User: How can a small helical binder grip a surface where small, greasy side chains lie among lysines, arginines and exposed backbone? The target is an SSCRP protein from Sordariomycetes.

Target sequence: MHFTSSIAQAILCLSVTVNASIAIGNQIREGKSHFNVAWVEGVSPCQGDVEIALESSKLCNQNFQLNGESYYLVGCTDPNTGYAQKPQRLRRVKDNSLYGTCAPVSKKTINCKGSTHDVVKRYICG

Starting minibinder: NELIEQLEASMRQYARADRRYQRMVEAYENGNGDEESEREARELAKEIVEIQDTNEALIAAIAAQ

In silico complex, binder last:
């Protein structure tokens, strides 16, 4: 004899969203910082970086365009460490939706032969 | 009153997480980061954002009383 019972199972289906991570850093020209920049993680920043703002300017709440879409960083606090503000979130300008959270990474200089600048990676958002 | 106590606890949690995050940023500026610590930093960044969302929700709930 089979007993009949209805068991409602909640199956959490997570949609896998493939968002490229976006790296944040600064240009170095002749050993000096220049612009804060963004680029797609996995793509060379040497010619693919986009300018966010001058290094002396606020990093957050500055619109920048990458791959045809505009973004801005939020949650910067006054940094006690180096150039970078501490960005917390990357958002899309279109609808202010969250693109990803930002975390620091080991400071890494990317040497760019044949370019006007090298790039230092500081954060990754994604 | 329960909401205020929850907010105070959440604010203390935020302060601890933020101090840890600041130490990690300082370590990276001094060249003391590695792949394992970068994974920890990403998890901590998510935790901080979650605490901030909790704080905002508690503030809104208190204001609605």
């Amino acid at each position: 004899m089979h007993f009949t019972s209805s068991i409602a199972q909640a199956i959490l289906c997570l949609s896998v969203t493939v968002n490229a991570s976006i790296a944040i850093g600064n240009q170095i020209r002749e050993g000096k910082s220049h612009f804060n920049v963004a680029w797609v993680e996995g793509v060379s920043p040497c010619q693919g970086d986009v300018e966010i703002a001058l290094e002396s300017s606020k990093l957050c709440n500055q619109n920048f365009q990458l791959n045809g879409e505009s973004y801005y960083l939020v949650g910067c606090t006054d940094p006690n460490t180096g150039y970078a503000q501490k960005p917390q979130r990357l958002r899309r300008v279109k609808d202010n939706s969250l693109y990803g959270t930002c975390a620091p990474v080991s400071k890494k200089t990317i040497n760019c032969k044949g370019s006007t600048h090298d790039v230092v990676k500081r954060y990754i958002c994604g | 009153n329960e909401l205020i106590e929850q907010l105070e606890a959440s604010m203390r949690q935020y302060a601890r997480a933020d101090r840890r995050y600041q130490r990690m940023v300082e370590a990276y500026e001094n060249g003391n980061g590695d792949e394992e610590s970068e994974r920890e930093a990403r998890e901590l960044a998510k935790e901080i954002v979650e605490i901030q969302d909790t704080n905002e929700a508690l503030i809104a709930a208190i204001a609605a009383q």

Model: It has to cover the nonpolar patch while giving nearby polar groups partners. All structures and binding outcomes here are computed, with no affinity measurements behind them.

Initially, the binder's first helix sets Tyr21, Val25 and Tyr28 against the target's Pro104, while its second runs past Ala103 toward Gln88 and Arg89. The binder ends at position 65, so every higher number here belongs to the target. Each trial is compared with the incumbent, the best design so far.

User: E26L/I48T/V49D/D53S: keep or toss, binding-wise?

Model: Toss; predicted binding worsens, and no reliable pose emerges. Glu26 in the first helix has no steady contact. In the second, Ile48 grazes Gln88, Val49 rests on Arg89 and Thr101, and Asp53 forms a salt bridge with Arg89. Removing that packing and charge pair may both cost something.

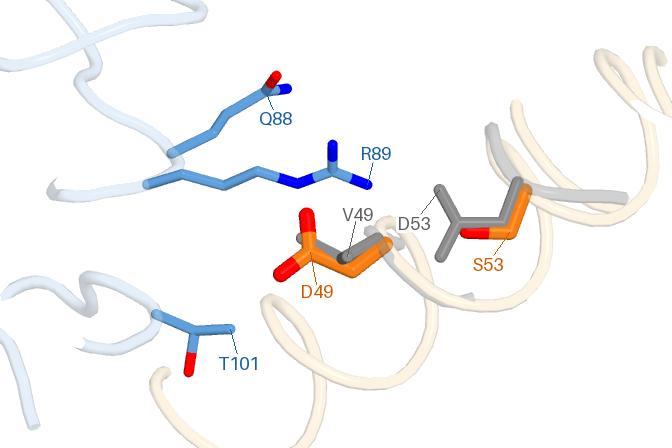
V49D and D53S overlaid on the earlier pose near Gln88, Arg89 and Thr101, with old side chains gray, new ones orange and target residues blue. These views use one predicted model apiece and draw its polar contacts as dashes; some don't hold up in repeat predictions, and the text doesn't count them.

User: What happens to binding in the Y21H/Q22E/R42L/D53E variant?

Model: It likely goes down, and the placement becomes uncertain. In the incumbent, Tyr21 contacts Pro104, Gln22 meets Lys86, second-helix Arg42 lies on Ala103, and Asp53 pairs with Arg89. Histidine offers the proline a smaller, more polar ring, but any of the four could be responsible.

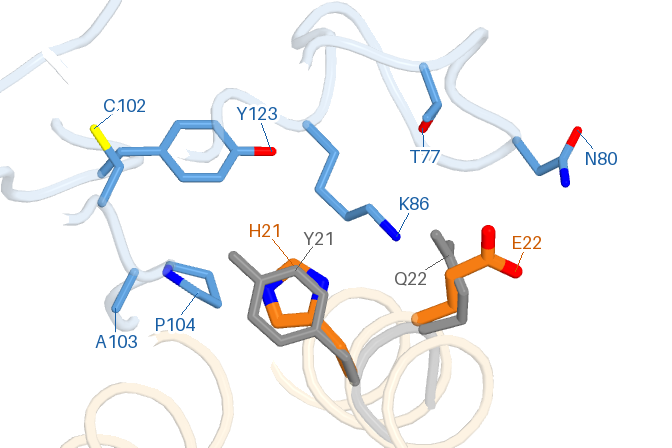
Y21H and Q22E superimposed on the earlier pose near Lys86, Ala103 and Pro104.

User: Does the Q52L variant bind less well than the incumbent?

Model: Yes, less well in the prediction, with no dependable pose. Gln52, in the second helix, hydrogen-bonds to Gln88. Leucine's side chain cannot, which suggests this spot needs a polar partner.

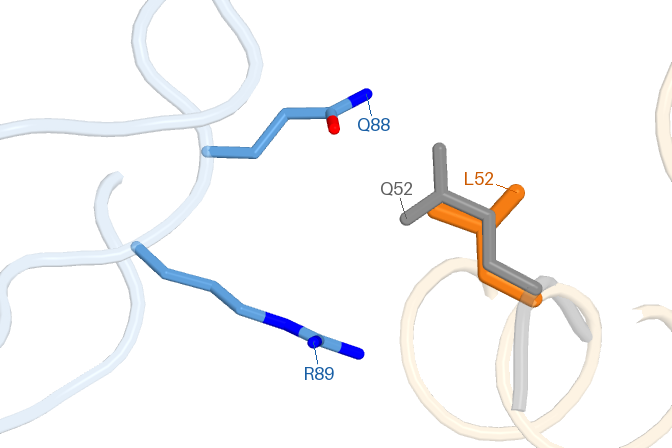
Q52L overlaid on the earlier pose beside Gln88 and Arg89.

User: Label Y28F as gain, loss or neutral for binding.

Model: A predicted gain, making this the incumbent. Like tyrosine, Phe28 covers Pro104, Val105 and Ser106, and its backbone now hydrogen-bonds to that of Lys107, although Glu38 loses one bond to Ser106. Dropping the hydroxyl may let the ring settle better on this largely nonpolar stretch.

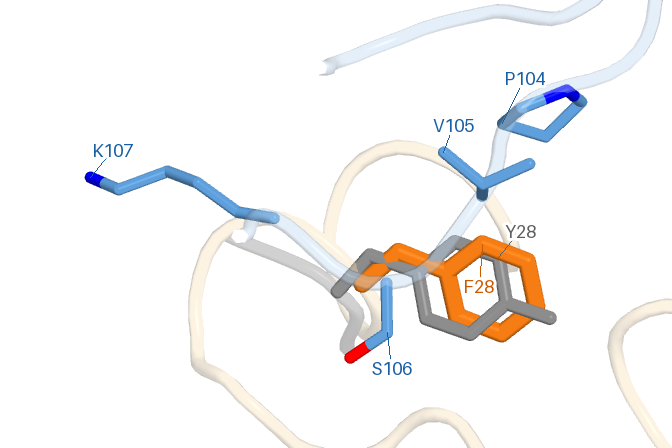
Y28F against Pro104, Val105, Ser106 and Lys107.

User: Estimate whether Q22H/V25A/G33Q/E38D improves, impairs or maintains binding.

Model: It likely impairs binding severely, leaving no trustworthy pose. Gln22 touches Lys86, Val25 spans Lys86 and Pro104, and loop residue Gly33 brushes Ser106. Second-helix Glu38 leans on Val105 and bonds to the Ser106 backbone. Alanine would cover less of the proline, though its share of the loss is unknown.

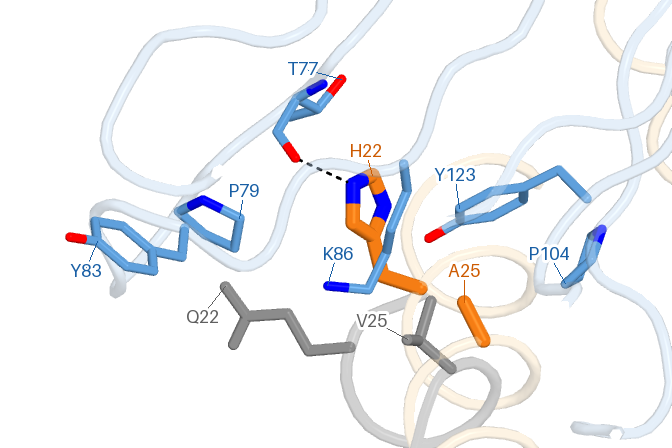
Q22H and V25A near Tyr83, Lys86 and Pro104.

User: Keep or toss D18Y/N32G?

Model: Keep; modelled binding improves, so this becomes the incumbent. Neither Asp18 in the first helix nor Asn32 in the loop has a steady contact. Tyr18 lightly touches Thr77, Lys86 and Gln88, the Gly32 backbone bonds to Ser106, and Glu38 regains its lost bond. Glycine's flexibility may help the loop approach, but the two mutations share the credit.

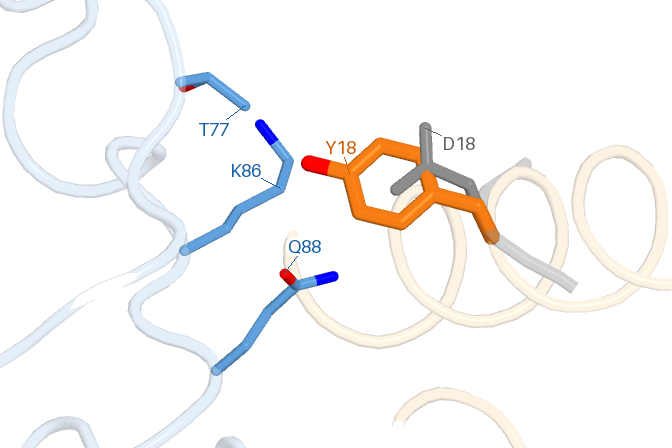
D18Y beside Thr77, Lys86 and Gln88.

User: What happens to binding with F28D/E29Q/E38K/Q52G?

Model: It likely falls sharply, and the pose is unresolved. The mutations remove the ring over Pro104, the charge that pairs first-helix Glu29 with Arg122, the Glu38 carboxylate at Ser106, and the Gln52 side chain, which by now reaches both Gln88 and Arg89. Lys38 also brings positive charge toward an already basic surface.

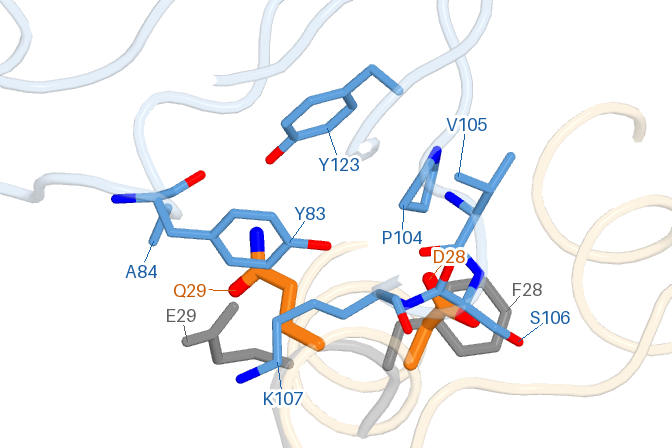
E29Q and F28D placed on the earlier pose near Tyr83, Pro104, Ser106 and Lys107.

User: Does V25Y/F28Y/E29Q/R42V bind less well than the incumbent?

Model: Yes, far less well by prediction, with no convincing placement. Tyrosine may crowd the space Val25 fills between Lys86 and Pro104, and position 28 regains its less favored hydroxyl. Gln29 cannot form a salt bridge with Arg122, and Val42 has less reach toward Ala103. Their separate costs are unknown.

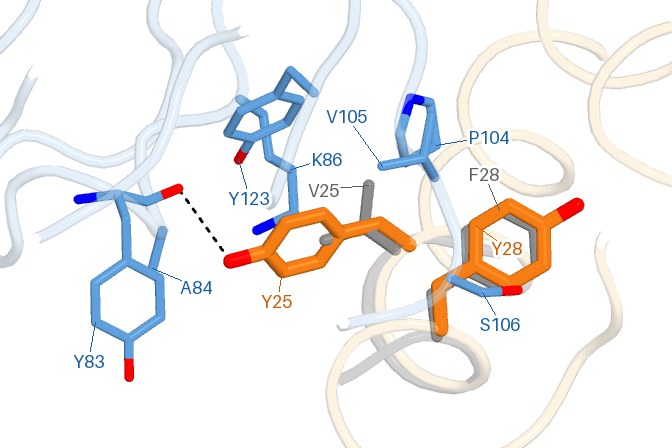
V25Y and F28Y near Lys86, Pro104, Val105 and Ser106.

User: Is A17L/Q22D/E38D/R42M a gain, a loss or neutral?

Model: A computed gain, and all four carry forward. Asp22 turns a simple contact with Lys86 into a salt bridge. Met42, flexible and nonpolar, extends arginine's contact with Ala103 to Thr101 and Ile124. Asp38 preserves the bonds to Ser106, so E38D is tolerable here despite appearing in an earlier losing set. First-helix Leu17, like alanine, makes no steady contact.

Tyr21 loses a bond to the Cys102 backbone and Gly32 its bond to Ser106. The new charge pair and broader packing plausibly outweigh these, though neither is isolated.

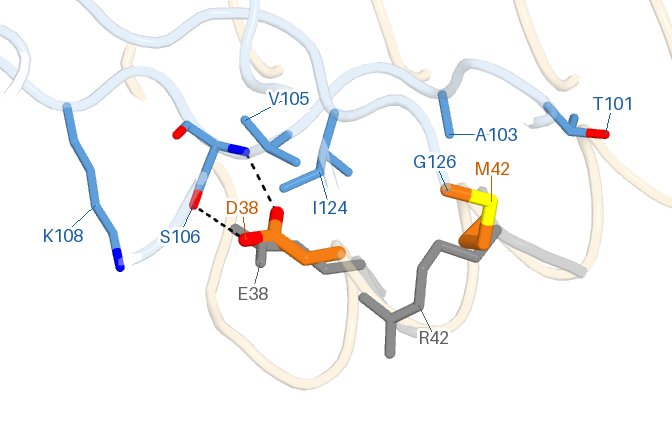
E38D and R42M among Thr101, Ala103, Val105, Ser106 and Ile124.

User: Would Y18F/D38F improve, impair or maintain binding?

Model: It likely impairs it greatly, and no pose is credible. Tyr18 only skims Lys86 and Gln88, whereas Asp38 bonds to both the backbone and side chain of Ser106. Replacing that carboxylate with a bulky ring is the likelier cause.

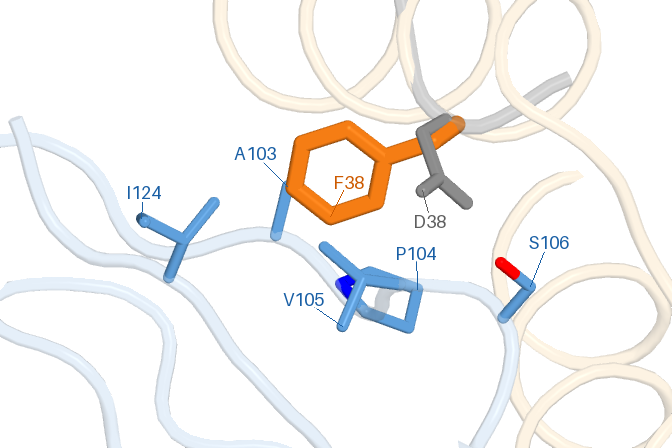
D38F overlaid on the earlier pose near Pro104, Val105 and Ser106.

User: D53W: keep or toss?

Model: Toss; expected binding weakens. Trp53 finds Leu98 but gives up the salt bridge to Arg89, and Val49 and Gln52 lose their hydrogen bonds to that arginine too. The Asp34 backbone gains a bond to Ser106. Asp53 appears to hold together a polar network worth more than the new contacts.

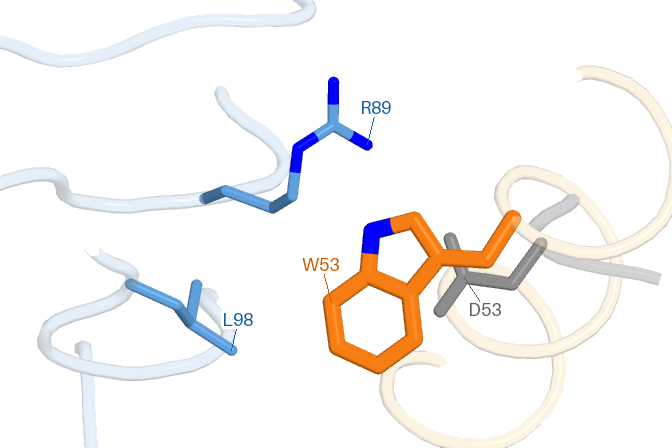
D53W near Arg89 and Leu98.

User: What does F28N do to binding?

Model: It likely goes down. Asn28 bonds to the Val105 backbone and still touches Ser106, while Tyr18 gains a bond to Thr77. However, the packing on Pro104 and Val105 disappears, and the added hydrogen bonds apparently cannot replace the ring's coverage.

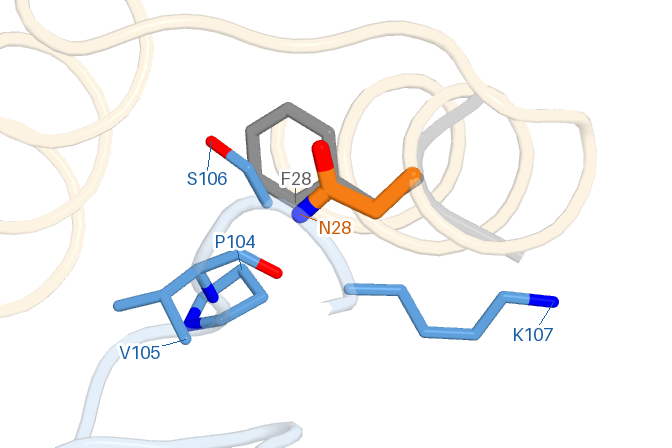
F28N beside Pro104, Val105, Ser106 and Lys107.

User: Does E29Q/A41L bind less well than the incumbent?

Model: Yes, it is predicted to bind much less well. Gln29 rests on Tyr83, losing both the Arg122 salt bridge and the backbone bond to Lys107. Leu41, in the second helix, contacts Pro104 just as alanine does. The lost charge is a plausible cause, but leucine's bulk may contribute.

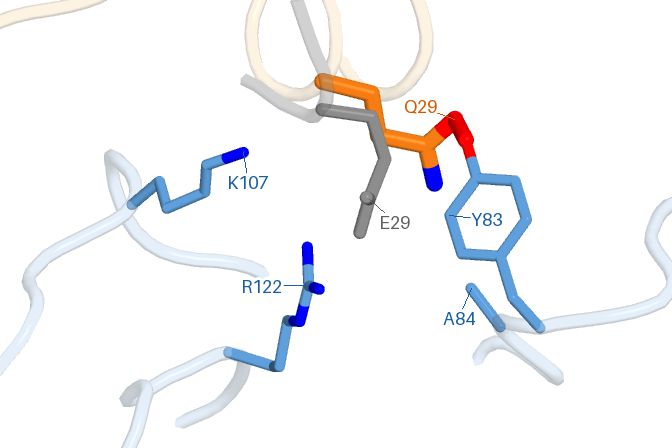
E29Q near Tyr83, Lys107 and Arg122.

User: Label V25E/F28S/E29D/G32Q as gain, loss or neutral.

Model: A large predicted loss. Glu25 retains valine's contacts and adds a salt bridge to Lys86 and a bond to Tyr123. Asp29 keeps the Arg122 pairing, and the backbone bond to Lys107 shifts from position 29 to Ser28, but serine abandons Pro104 and Val105. Gln32 loses glycine's faint touch on Ser106.

The binder's Met11, Tyr14 and Tyr18 also pick up contacts with Asn80 or Gln85. Even so, stripping the ring and putting a charge beside the proline probably costs more.

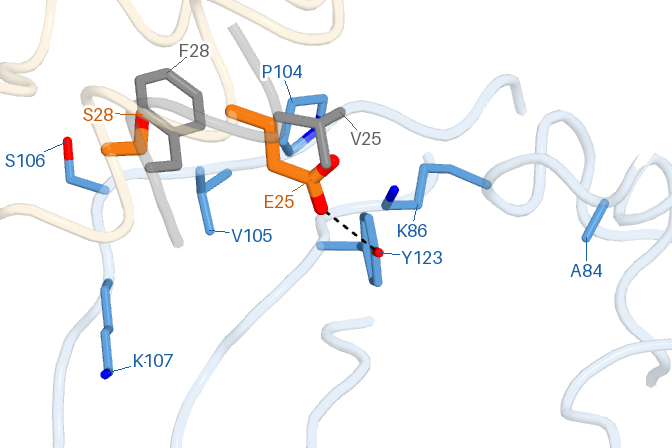
V25E and F28S near Lys86, Pro104, Ser106, Lys107 and Tyr123.

User: Estimate the effect of I48E on binding.

Model: It likely impairs binding badly. Ile48 only grazes Gln88, while Glu48 hydrogen-bonds to it. Tyr18 also gains contacts with Thr77, and Tyr21 a bond to the Pro87 backbone. These contacts do not explain the drop; perhaps isoleucine supports the binder's own helix packing.

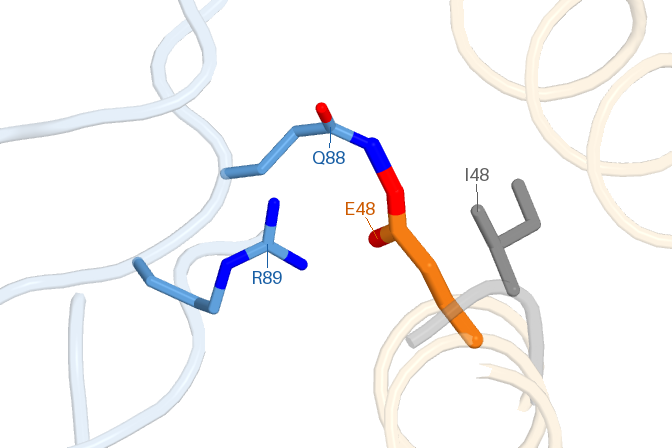
I48E beside Gln88 and Arg89.

User: Keep or toss D34S/V49S?

Model: Toss; computed binding worsens. In the loop, Ser34 makes a backbone bond to Ser106, which Asp34 only brushes. Ser49 keeps the backbone bond to Arg89 but swaps valine's packing for another hydrogen bond, and the binder's Lys46 loses contact with Thr101. Nonpolar support for the arginine may matter more, though the mutations are not separated.

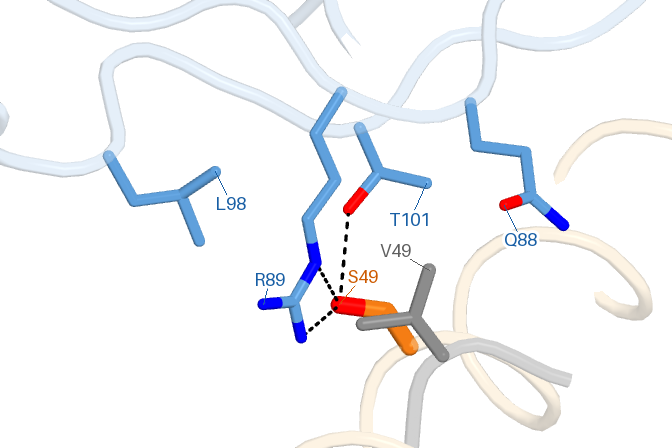
V49S near Gln88, Arg89, Leu98 and Thr101.

User: Which design is best overall?

Model: The one carrying A17L/D18Y/Q22D/Y28F/N32G/E38D/R42M. Its predicted binding is far better than the starting design's, and its interface is modelled with confidence.

Final sequence: NELIEQLEASMRQYARLYRRYDRMVEAFENGGGDEESDREAMELAKEIVEIQDTNEALIAAIAAQ

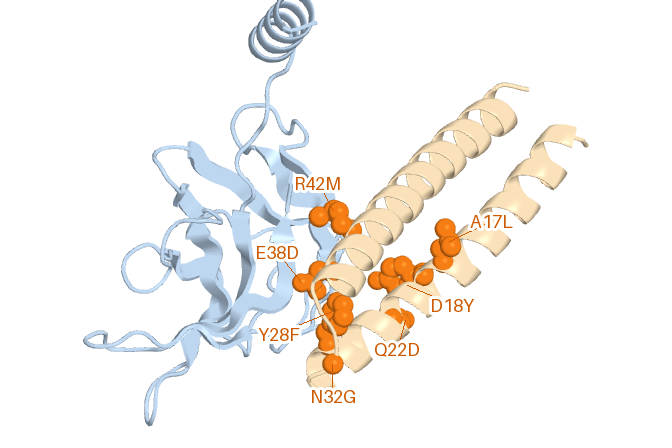
The final complex, with the target pale blue, the binder pale orange and side chains that differ from the start as orange spheres.

User: What does this target want from a binder?

Model: The predictions favor a nonpolar center with polar anchors around it. Binder residues Tyr21, Val25, Phe28 and Ala41 surround the target's Pro104, with phenylalanine preferred at 28 over tyrosine or asparagine. Met42 and Ala45 cover Ala103, and the methionine extends to Thr101 and Ile124.

Around that center, the favored design has acids at 22, 29 and 53 facing Lys86, Arg122 and Arg89. Asp38 hydrogen-bonds to Ser106, Gln52 bonds to Gln88 and Arg89, and Val49 supports that arginine.

Single mutations argue against a small polar residue at 28, leucine at 52, tryptophan at 53 and glutamate at 48. Combined mutations suggest, less firmly, keeping valine at 25 and 49 and the acids at 29 and 38. Above all, the predictions discourage trading established packing or salt bridges for extra hydrogen bonds.